# Fitting a minibinder to a bacterial metal-binding protein

A loop glycine, with no side chain to shield its backbone, is the most distinctive residue of this site on the target, a bacterial metal-binding protein. Beside it lies a hydrophobic patch bordered by acidic residues.

Target sequence: MEKRHPLDNLIQHAINLGVSDAKIVSVEEISVEDHLAKMCEEPQCDGYGQTINCPPHVMKPDRFREYIGQYKLALVFKLDVPTEILLTDERNDVTRIIHETAASIEQFAIDDGHANSKGLAAGSYKRIFCSGYDECRVLNEGGDCRFPNLARPSLSGLGINFFKLSKALGWQINKITKNSNPDDVPMGMMAGIVLIGEGDLRQ

Starting binder, 74 residues: MIRLLIKRKKNIYFFEFKTEDGTYNLFLIFKPKNKEKLSEEEKEELYKALKEKLKKRLSEEEVKEVIELVKKKL

Structure prediction before any mutation:
Amino acid sequence: MEKRHPLDNLIQHAINLGVSDAKIVSVEEISVEDHLAKMCEEPQCDGYGQTINCPPHVMKPDRFREYIGQYKLALVFKLDVPTEILLTDERNDVTRIIHETAASIEQFAIDDGHANSKGLAAGSYKRIFCSGYDECRVLNEGGDCRFPNLARPSLSGLGINFFKLSKALGWQINKITKNSNPDDVPMGMMAGIVLIGEGDLRQ
Amino acid sequence: MIRLLIKRKKNIYFFEFKTEDGTYNLFLIFKPKNKEKLSEEEKEELYKALKEKLKKRLSEEEVKEVIELVKKKL
Repeated sequence: MEKRHPLDNLIQHAINLGVSDAKIVSVEEISVEDHLAKMCEEPQCDGYGQTINCPPHVMKPDRFREYIGQYKLALVFKLDVPTEILLTDERNDVTRIIHETAASIEQFAIDDGHANSKGLAAGSYKRIFCSGYDECRVLNEGGDCRFPNLARPSLSGLGINFFKLSKALGWQINKITKNSNPDDVPMGMMAGIVLIGEGDLRQ
Repeated sequence: MIRLLIKRKKNIYFFEFKTEDGTYNLFLIFKPKNKEKLSEEEKEELYKALKEKLKKRLSEEEVKEVIELVKKKL
């Protein structure tokens, strides 16, 4: 008798939203590496300093390692993306989908009894959700986030080694940089992670 | 009987399939060499990519039905 995975409904929800693939992993498979978070500083990436969810304002690797320690499982999802798209501004449209998907799965998990579930996305949402504003309201005005239901921290900003994680999942991934040639590396991906709560863990 | 809705923004296709069992969605991101129009060769590549992803969601018969509907709309 095949053992039913207790989180099959979360995987099915992600698939029904239209992602290319989704899998459950142990949080122990998620490597957090200081140098990956620092890569947004040198060379400085587009999202650096732009929002509360990007370096230097986002949770630093030491704190994030501590933070994910309260979780045991995570859902990882991806969209397959042609390299050519990843190298253009159109990647922002995919980034929007990743943020919206992570938020939807997070809310679904919470509604399904996994309190404290937390979605993580890819890329900065500043140019997507907050494009009509010069500055982040949380950072500059001390107020609430304008898009709390959609805005999510990015994997790279938190120092997550997604390359290592994707290999553990059996997903073929090529490192894609500004200099990557689409003829040689035609496909890449963008991904999100939902840390799955176990209900009230403080009992 | 499957009802198909296709939404497209540039190179991002969103497919919505309404079946007797429910509604299923799929994003497919596809970059043609000519931004304005898919060649017949590129359409076949798109159908192949779509079929591969649909096999994980739909029966073989449903996949065939969806592909025929997509061909009529593209």

All structures here are generated by a model, and every effect on binding is predicted from them rather than measured.

At the start, the binder's third strand pairs with the backbone of target N16 and G18 and covers the hydrophobic patch. Binder residues 9 to 12 face the target's acidic E90 and D93. From the binder's first helix, K53 forms a salt bridge with target D80, and R57 reaches target I15 and V19. Each variant is made from the best design so far, called the parent.

## Around the target's glycine loop

Problem: What happens with I12T in the binder's second strand and R57Y in its first helix?

Solution: The variant is far less likely to bind, by the model, and has no reliable placement. In the parent, I12 rests against target D93 and I97, while R57 lies on target I15 and hydrogen-bonds to the backbone of target V19. Threonine offers less hydrophobic surface and tyrosine lacks arginine's flexible donor group, so either substitution could be responsible.

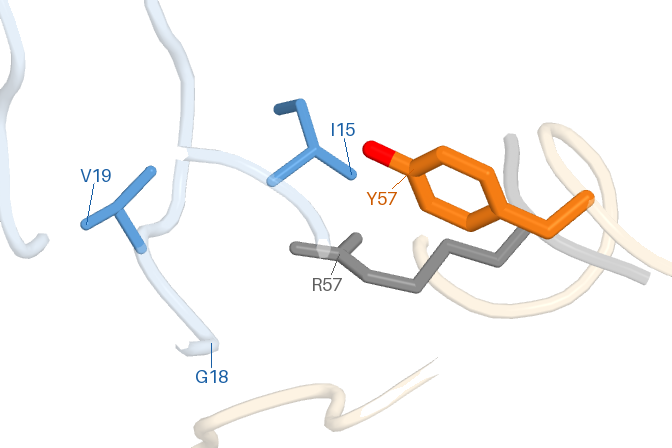
R57Y laid onto the parent's pose near target I15, G18 and V19, with the old side chain gray, the new one orange and target residues blue. Each close-up shows one of several predicted models, with close polar atoms joined by dashes; some don't hold up in repeat predictions, and the text doesn't count them.

Problem: How does the binder fare with F27W in its third strand and V70A in its second helix?

Solution: The model finds it more likely to bind. W27 keeps phenylalanine's backbone pairing with target G18 and its packing against target G18, L79 and I97. It adds a hydrogen bond to the backbone of target L17, presumably through the indole NH. Meanwhile, binder I12 loses target I97, and binder I29 loses target V81 and V94. Position 70 has no lasting target contact before or after, making tryptophan the likelier cause, though it is not tested alone. Both substitutions carry forward.

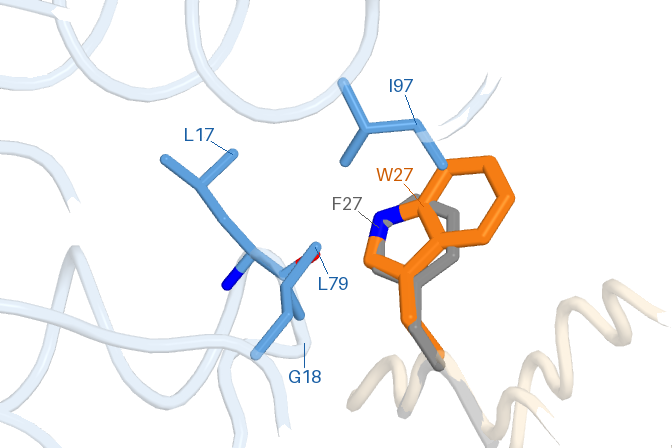
F27W among target L17, G18, L79 and I97.

## The loop at the acidic rim and the binder's N-terminus

Problem: What follows from N11Q in the loop between the binder's first two strands, together with F14V in the second strand?

Solution: Binding becomes much less likely in the model, which settles on no clear arrangement. The parent's N11 fits against target I85 and E90 and hydrogen-bonds to the latter, whereas F14 only grazes target L17. Glutamine's extra methylene may misplace the amide, or losing the aromatic ring may loosen the binder's fold.

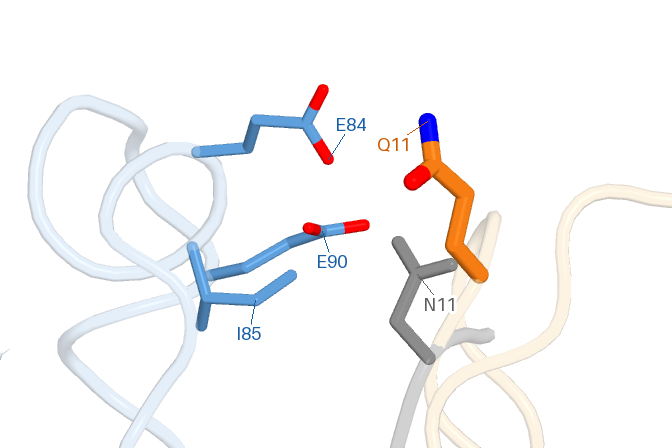
N11Q beside target E84, I85 and E90.

Problem: What does M1G do at the binder's N-terminus?

Solution: It makes the design far less likely to bind, by the model. M1 has no stable contact with the target, yet the glycine variant cannot be placed with confidence. The contacts do not explain this result.

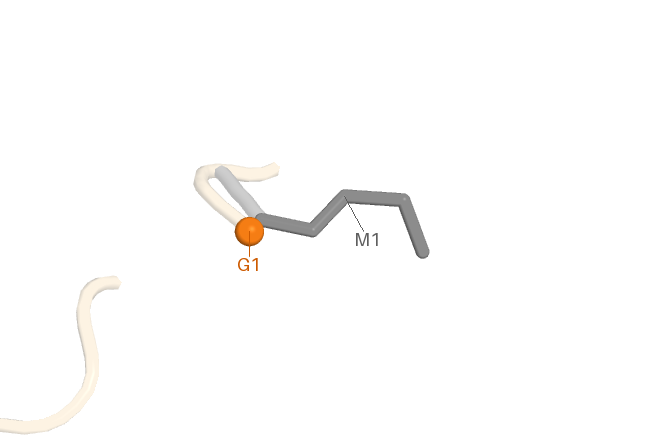
M1G, with no target residue close enough to be drawn.

Problem: How does the binder respond to N11A in its loop?

Solution: By the model, it is less likely to bind. Alanine still touches target I85 and keeps the backbone hydrogen bond to target E90, but asparagine's other hydrogen bond and packing with that glutamate disappear. Binder I12 regains target I97 without making up the difference, which suggests that the amide contributes.

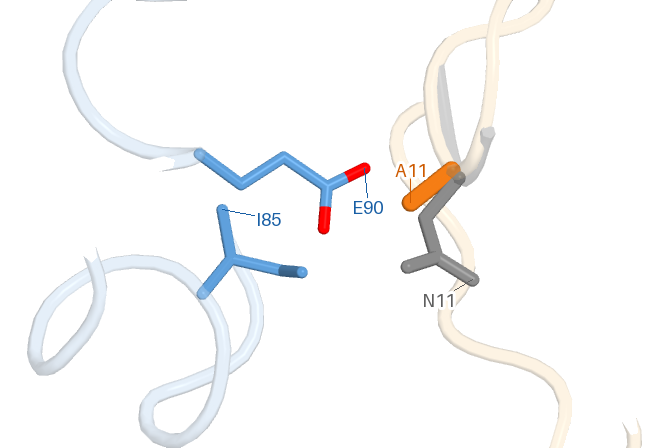
N11A next to target I85 and E90.

Problem: What is the effect of K9R in the binder's first strand with K10Q in the adjoining loop?

Solution: The pair leaves the design less likely to bind in the model. K9's salt bridge to target D93 and K10's contact with target E90 vanish, and both new residues merely brush D93. Binder N11 also loses its packing and backbone hydrogen bond with E90. Binder K31 gains a salt bridge to E90 and binder I12 reaches target I97, but these apparently cannot offset the loop's poorer fit.

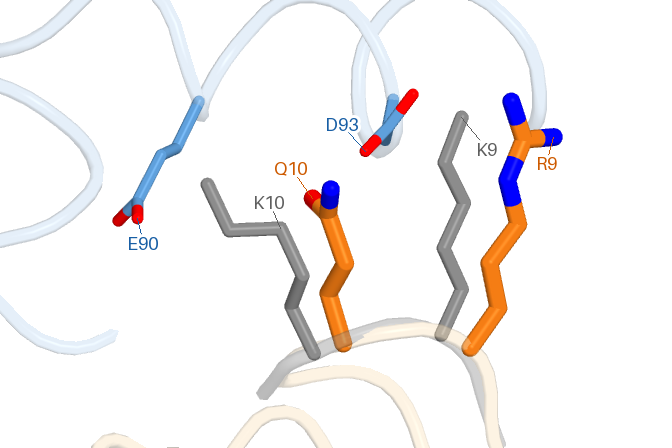
K9R and K10Q facing target E90 and D93.

## The helix contact and the hydrophobic patch

Problem: What comes of R57L in the binder's first helix?

Solution: The model rates this variant far less likely to bind and gives it no dependable position. Leucine could in principle lie against target I15, but its side chain cannot replace arginine's hydrogen bond to the backbone of target V19. Both the lost donor and the shorter reach may matter.

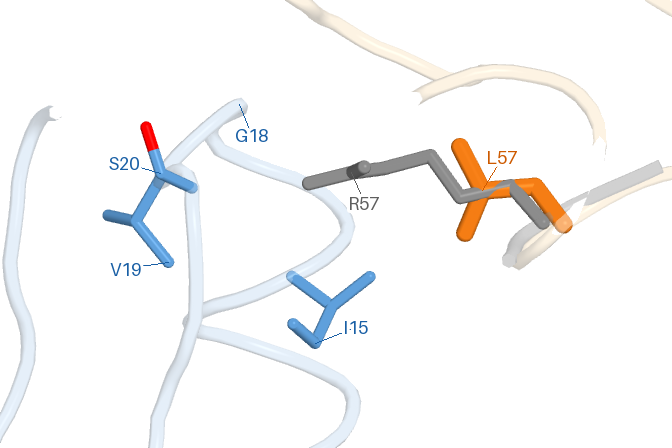
R57L overlaid on the parent's pose by target I15, G18, V19 and S20.

Problem: How do I12Y and I29V, in the binder's second and third strands, affect the design?

Solution: They make it much less likely to bind, by the model, and its placement becomes uncertain. In the parent, I12 meets target D93, and I29 sits against target L79, P82 and I85. Tyrosine may crowd the former spot, or valine may underfill the latter.

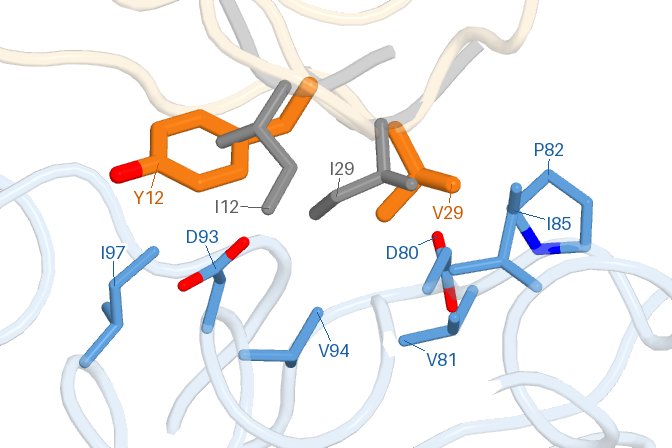
I12Y and I29V laid onto the parent's pose, with target residues including P82, I85, D93 and I97.

## The two flanks of the interface

Problem: What happens when the binder's loop carries N11D?

Solution: The design is far less likely to bind according to the model, and no convincing complex emerges. Aspartate matches asparagine in size but replaces the amide donor with a negative charge beside target E90. Repulsion would explain why it fares worse than neutral alanine.

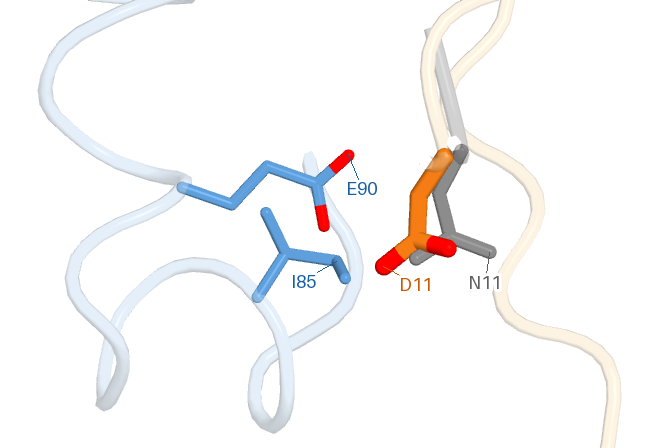
N11D set on the parent's pose beside target I85 and E90.

Problem: What results from L26I in the binder's third strand with R57G in its first helix?

Solution: Modelled binding is much less likely, with no trustworthy pose. The parent's L26 only skims target G18 and V19. Glycine removes the side chain that reaches target I15 and V19 and also tends to destabilize helices, making it a plausible cause, although L26I may contribute.

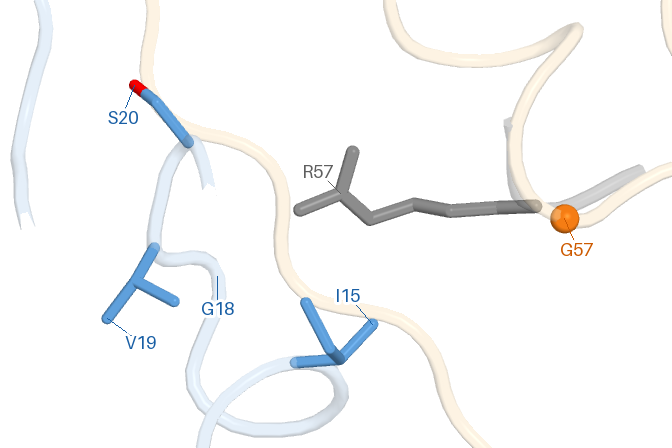
R57G placed on the parent's pose near target I15, G18, V19 and S20.

Problem: How does the binder do with L26K in its third strand and K31R in the following loop?

Solution: It is far less likely to bind, by the model, and its position is unresolved. The parent's K31 lies along target P82, E84 and I85. Arginine keeps the charge, but its broader tip may fit poorly. Alternatively, a charge at position 26, which has little target contact, may disturb the binder's own packing.

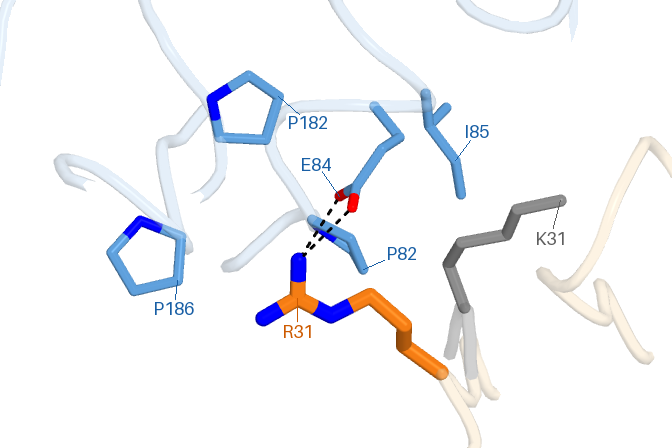
K31R with target P82, E84, I85, P182 and P186.

Problem: What is the outcome of K9D in the binder's first strand with R57Y in its first helix?

Solution: The model judges the variant less likely to bind. D9 loses the salt bridge to target D93, as expected of like charges, although binder K10 takes up that pairing and binder I12 regains target I97. Y57 stays against target I15 but drops the hydrogen bond to target V19. A modelled complex can therefore survive without that bond, perhaps because tyrosine is large enough to preserve the packing.

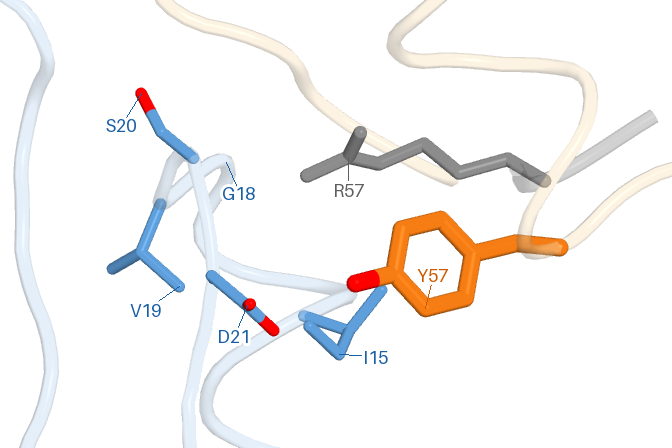
R57Y near target I15, G18, V19, S20 and D21.

Problem: What does I12R do in the binder's second strand?

Solution: It leaves binding far less likely in the model, with no well-defined complex. Arginine might seem suited to target D93, which the parent's isoleucine touches, but binder K9 already pairs with that acid. The position may instead need a compact, hydrophobic side chain that favors a strand.

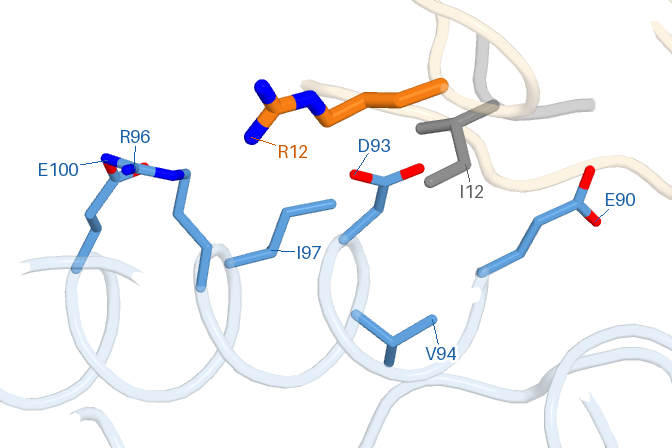
I12R among target residues including E90, D93, R96 and I97.

## The paired strand and its neighbors

Problem: What follows from K9V and N25S, in the binder's first and third strands?

Solution: By the model, this variant is much less likely to bind, and it finds no secure placement. Valine cannot form K9's salt bridge to target D93. The parent's N25 pairs backbones with target N16, hydrogen-bonds to that backbone through its side chain, and touches target L17. Serine may be too short for the side-chain roles, but the two substitutions' effects cannot be separated.

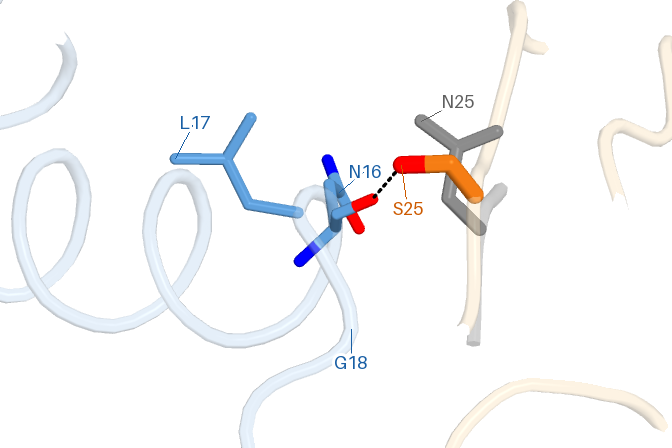
N25S alongside target N16, L17 and G18.

Problem: How does K31W, in the loop after the binder's third strand, turn out?

Solution: The design becomes far less likely to bind in the model, which cannot position it reliably. Lysine's slender, flexible chain follows target P82 and I85 while bringing a positive charge near target E84. A rigid, neutral indole probably suits that mixed surface poorly.

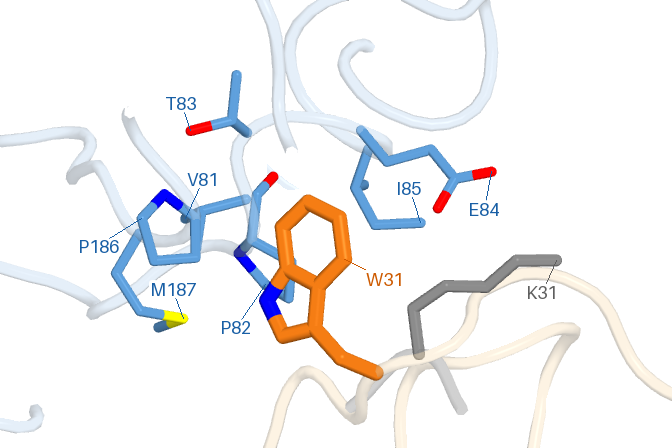
K31W laid onto the parent's pose, with target residues including P82, E84 and I85.

Problem: What happens with both N25R and I29N in the binder's third strand?

Solution: Binding is much less likely, by the model, and no clear pose remains. Arginine may be too long to reproduce N25's side-chain bond to the backbone of target N16. Asparagine at 29 would put a polar amide against the nonpolar target L79, P82 and I85. Either could account for the loss.

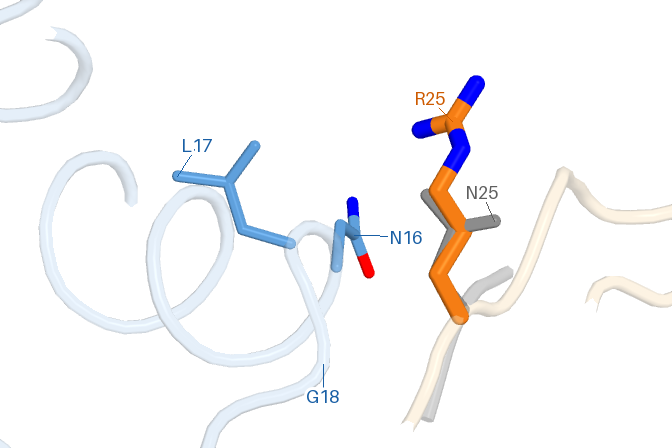
N25R overlaid on the parent's pose by target N16, L17 and G18.

Problem: What is the effect of Y24R in the binder's third strand?

Solution: This variant is more likely to bind, by the model. Where tyrosine only brushes target N16, arginine settles against it, and binder I29 recovers its contact with target V81. The flexible side chain may let the strand seat more closely, since the gain comes with no new salt bridge or hydrogen bond. Y24R is carried forward in the new parent.

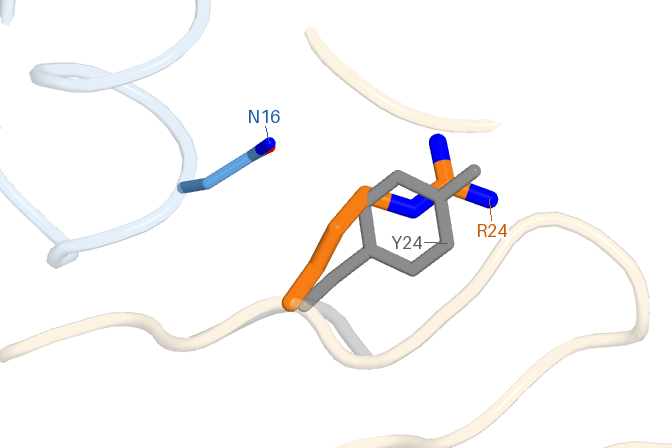
Y24R beside target N16.

Problem: How does the binder fare with I12A in its second strand and R57K in its first helix?

Solution: The model finds it far less likely to bind and yields no firm placement. Alanine removes most of the side chain that meets target D93. Lysine keeps the charge but lacks arginine's flat guanidinium group, so it may engage target I15 and V19 less well. Neither substitution is tested alone.

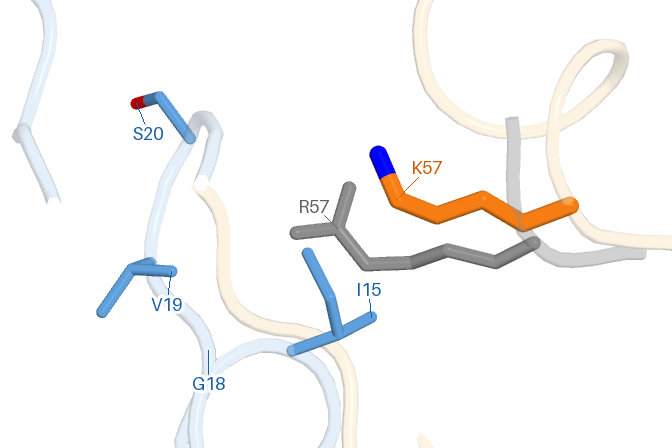
R57K set on the parent's pose near target I15, G18, V19 and S20.

## The whole interface

The best design overall carries Y24R, F27W and V70A. By the model, it is more likely to bind than the starting design, and its interface is confidently predicted.

Final sequence: MIRLLIKRKKNIYFFEFKTEDGTRNLWLIFKPKNKEKLSEEEKEELYKALKEKLKKRLSEEEVKEVIELAKKKL

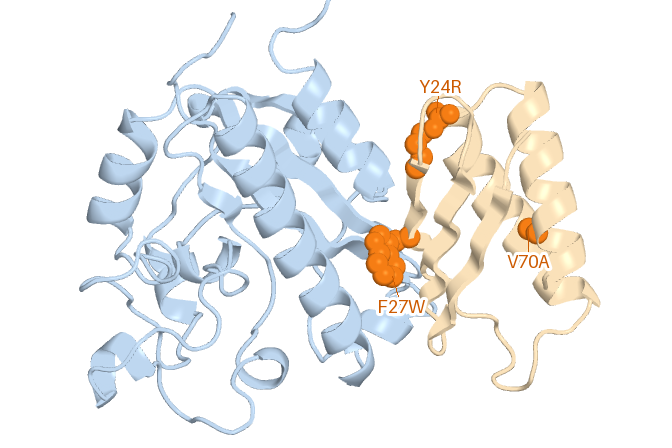
The final complex, with the target pale blue, the binder pale orange and the side chains of Y24R, F27W and V70A as orange spheres.

The predictions favor a binder strand paired with the backbone of target N16 and G18. Along it, they favor arginine at 24 against target N16, asparagine at 25 bonding to that residue's backbone, and tryptophan at 27, which combines hydrophobic packing with a hydrogen bond to target L17. Isoleucine at 29 covers the nonpolar patch around target V81, P82 and I85.

At the acidic rim, the favored binder keeps lysines at 9, 10 and 31, a short neutral amide at 11 for target E90, and isoleucine at 12. From the helix, arginine at 57 supplies packing and a hydrogen bond, while the untested K53 pairs with target D80.

The predictions disfavor an acid at binder position 11, arginine at 12, tryptophan at 31 and leucine at 57. Evidence against changing 9, 10, 25 or 29 is less direct, coming only from paired substitutions. Glycine at position 1 is also disfavored, so a residue without steady target contacts is not necessarily free to change.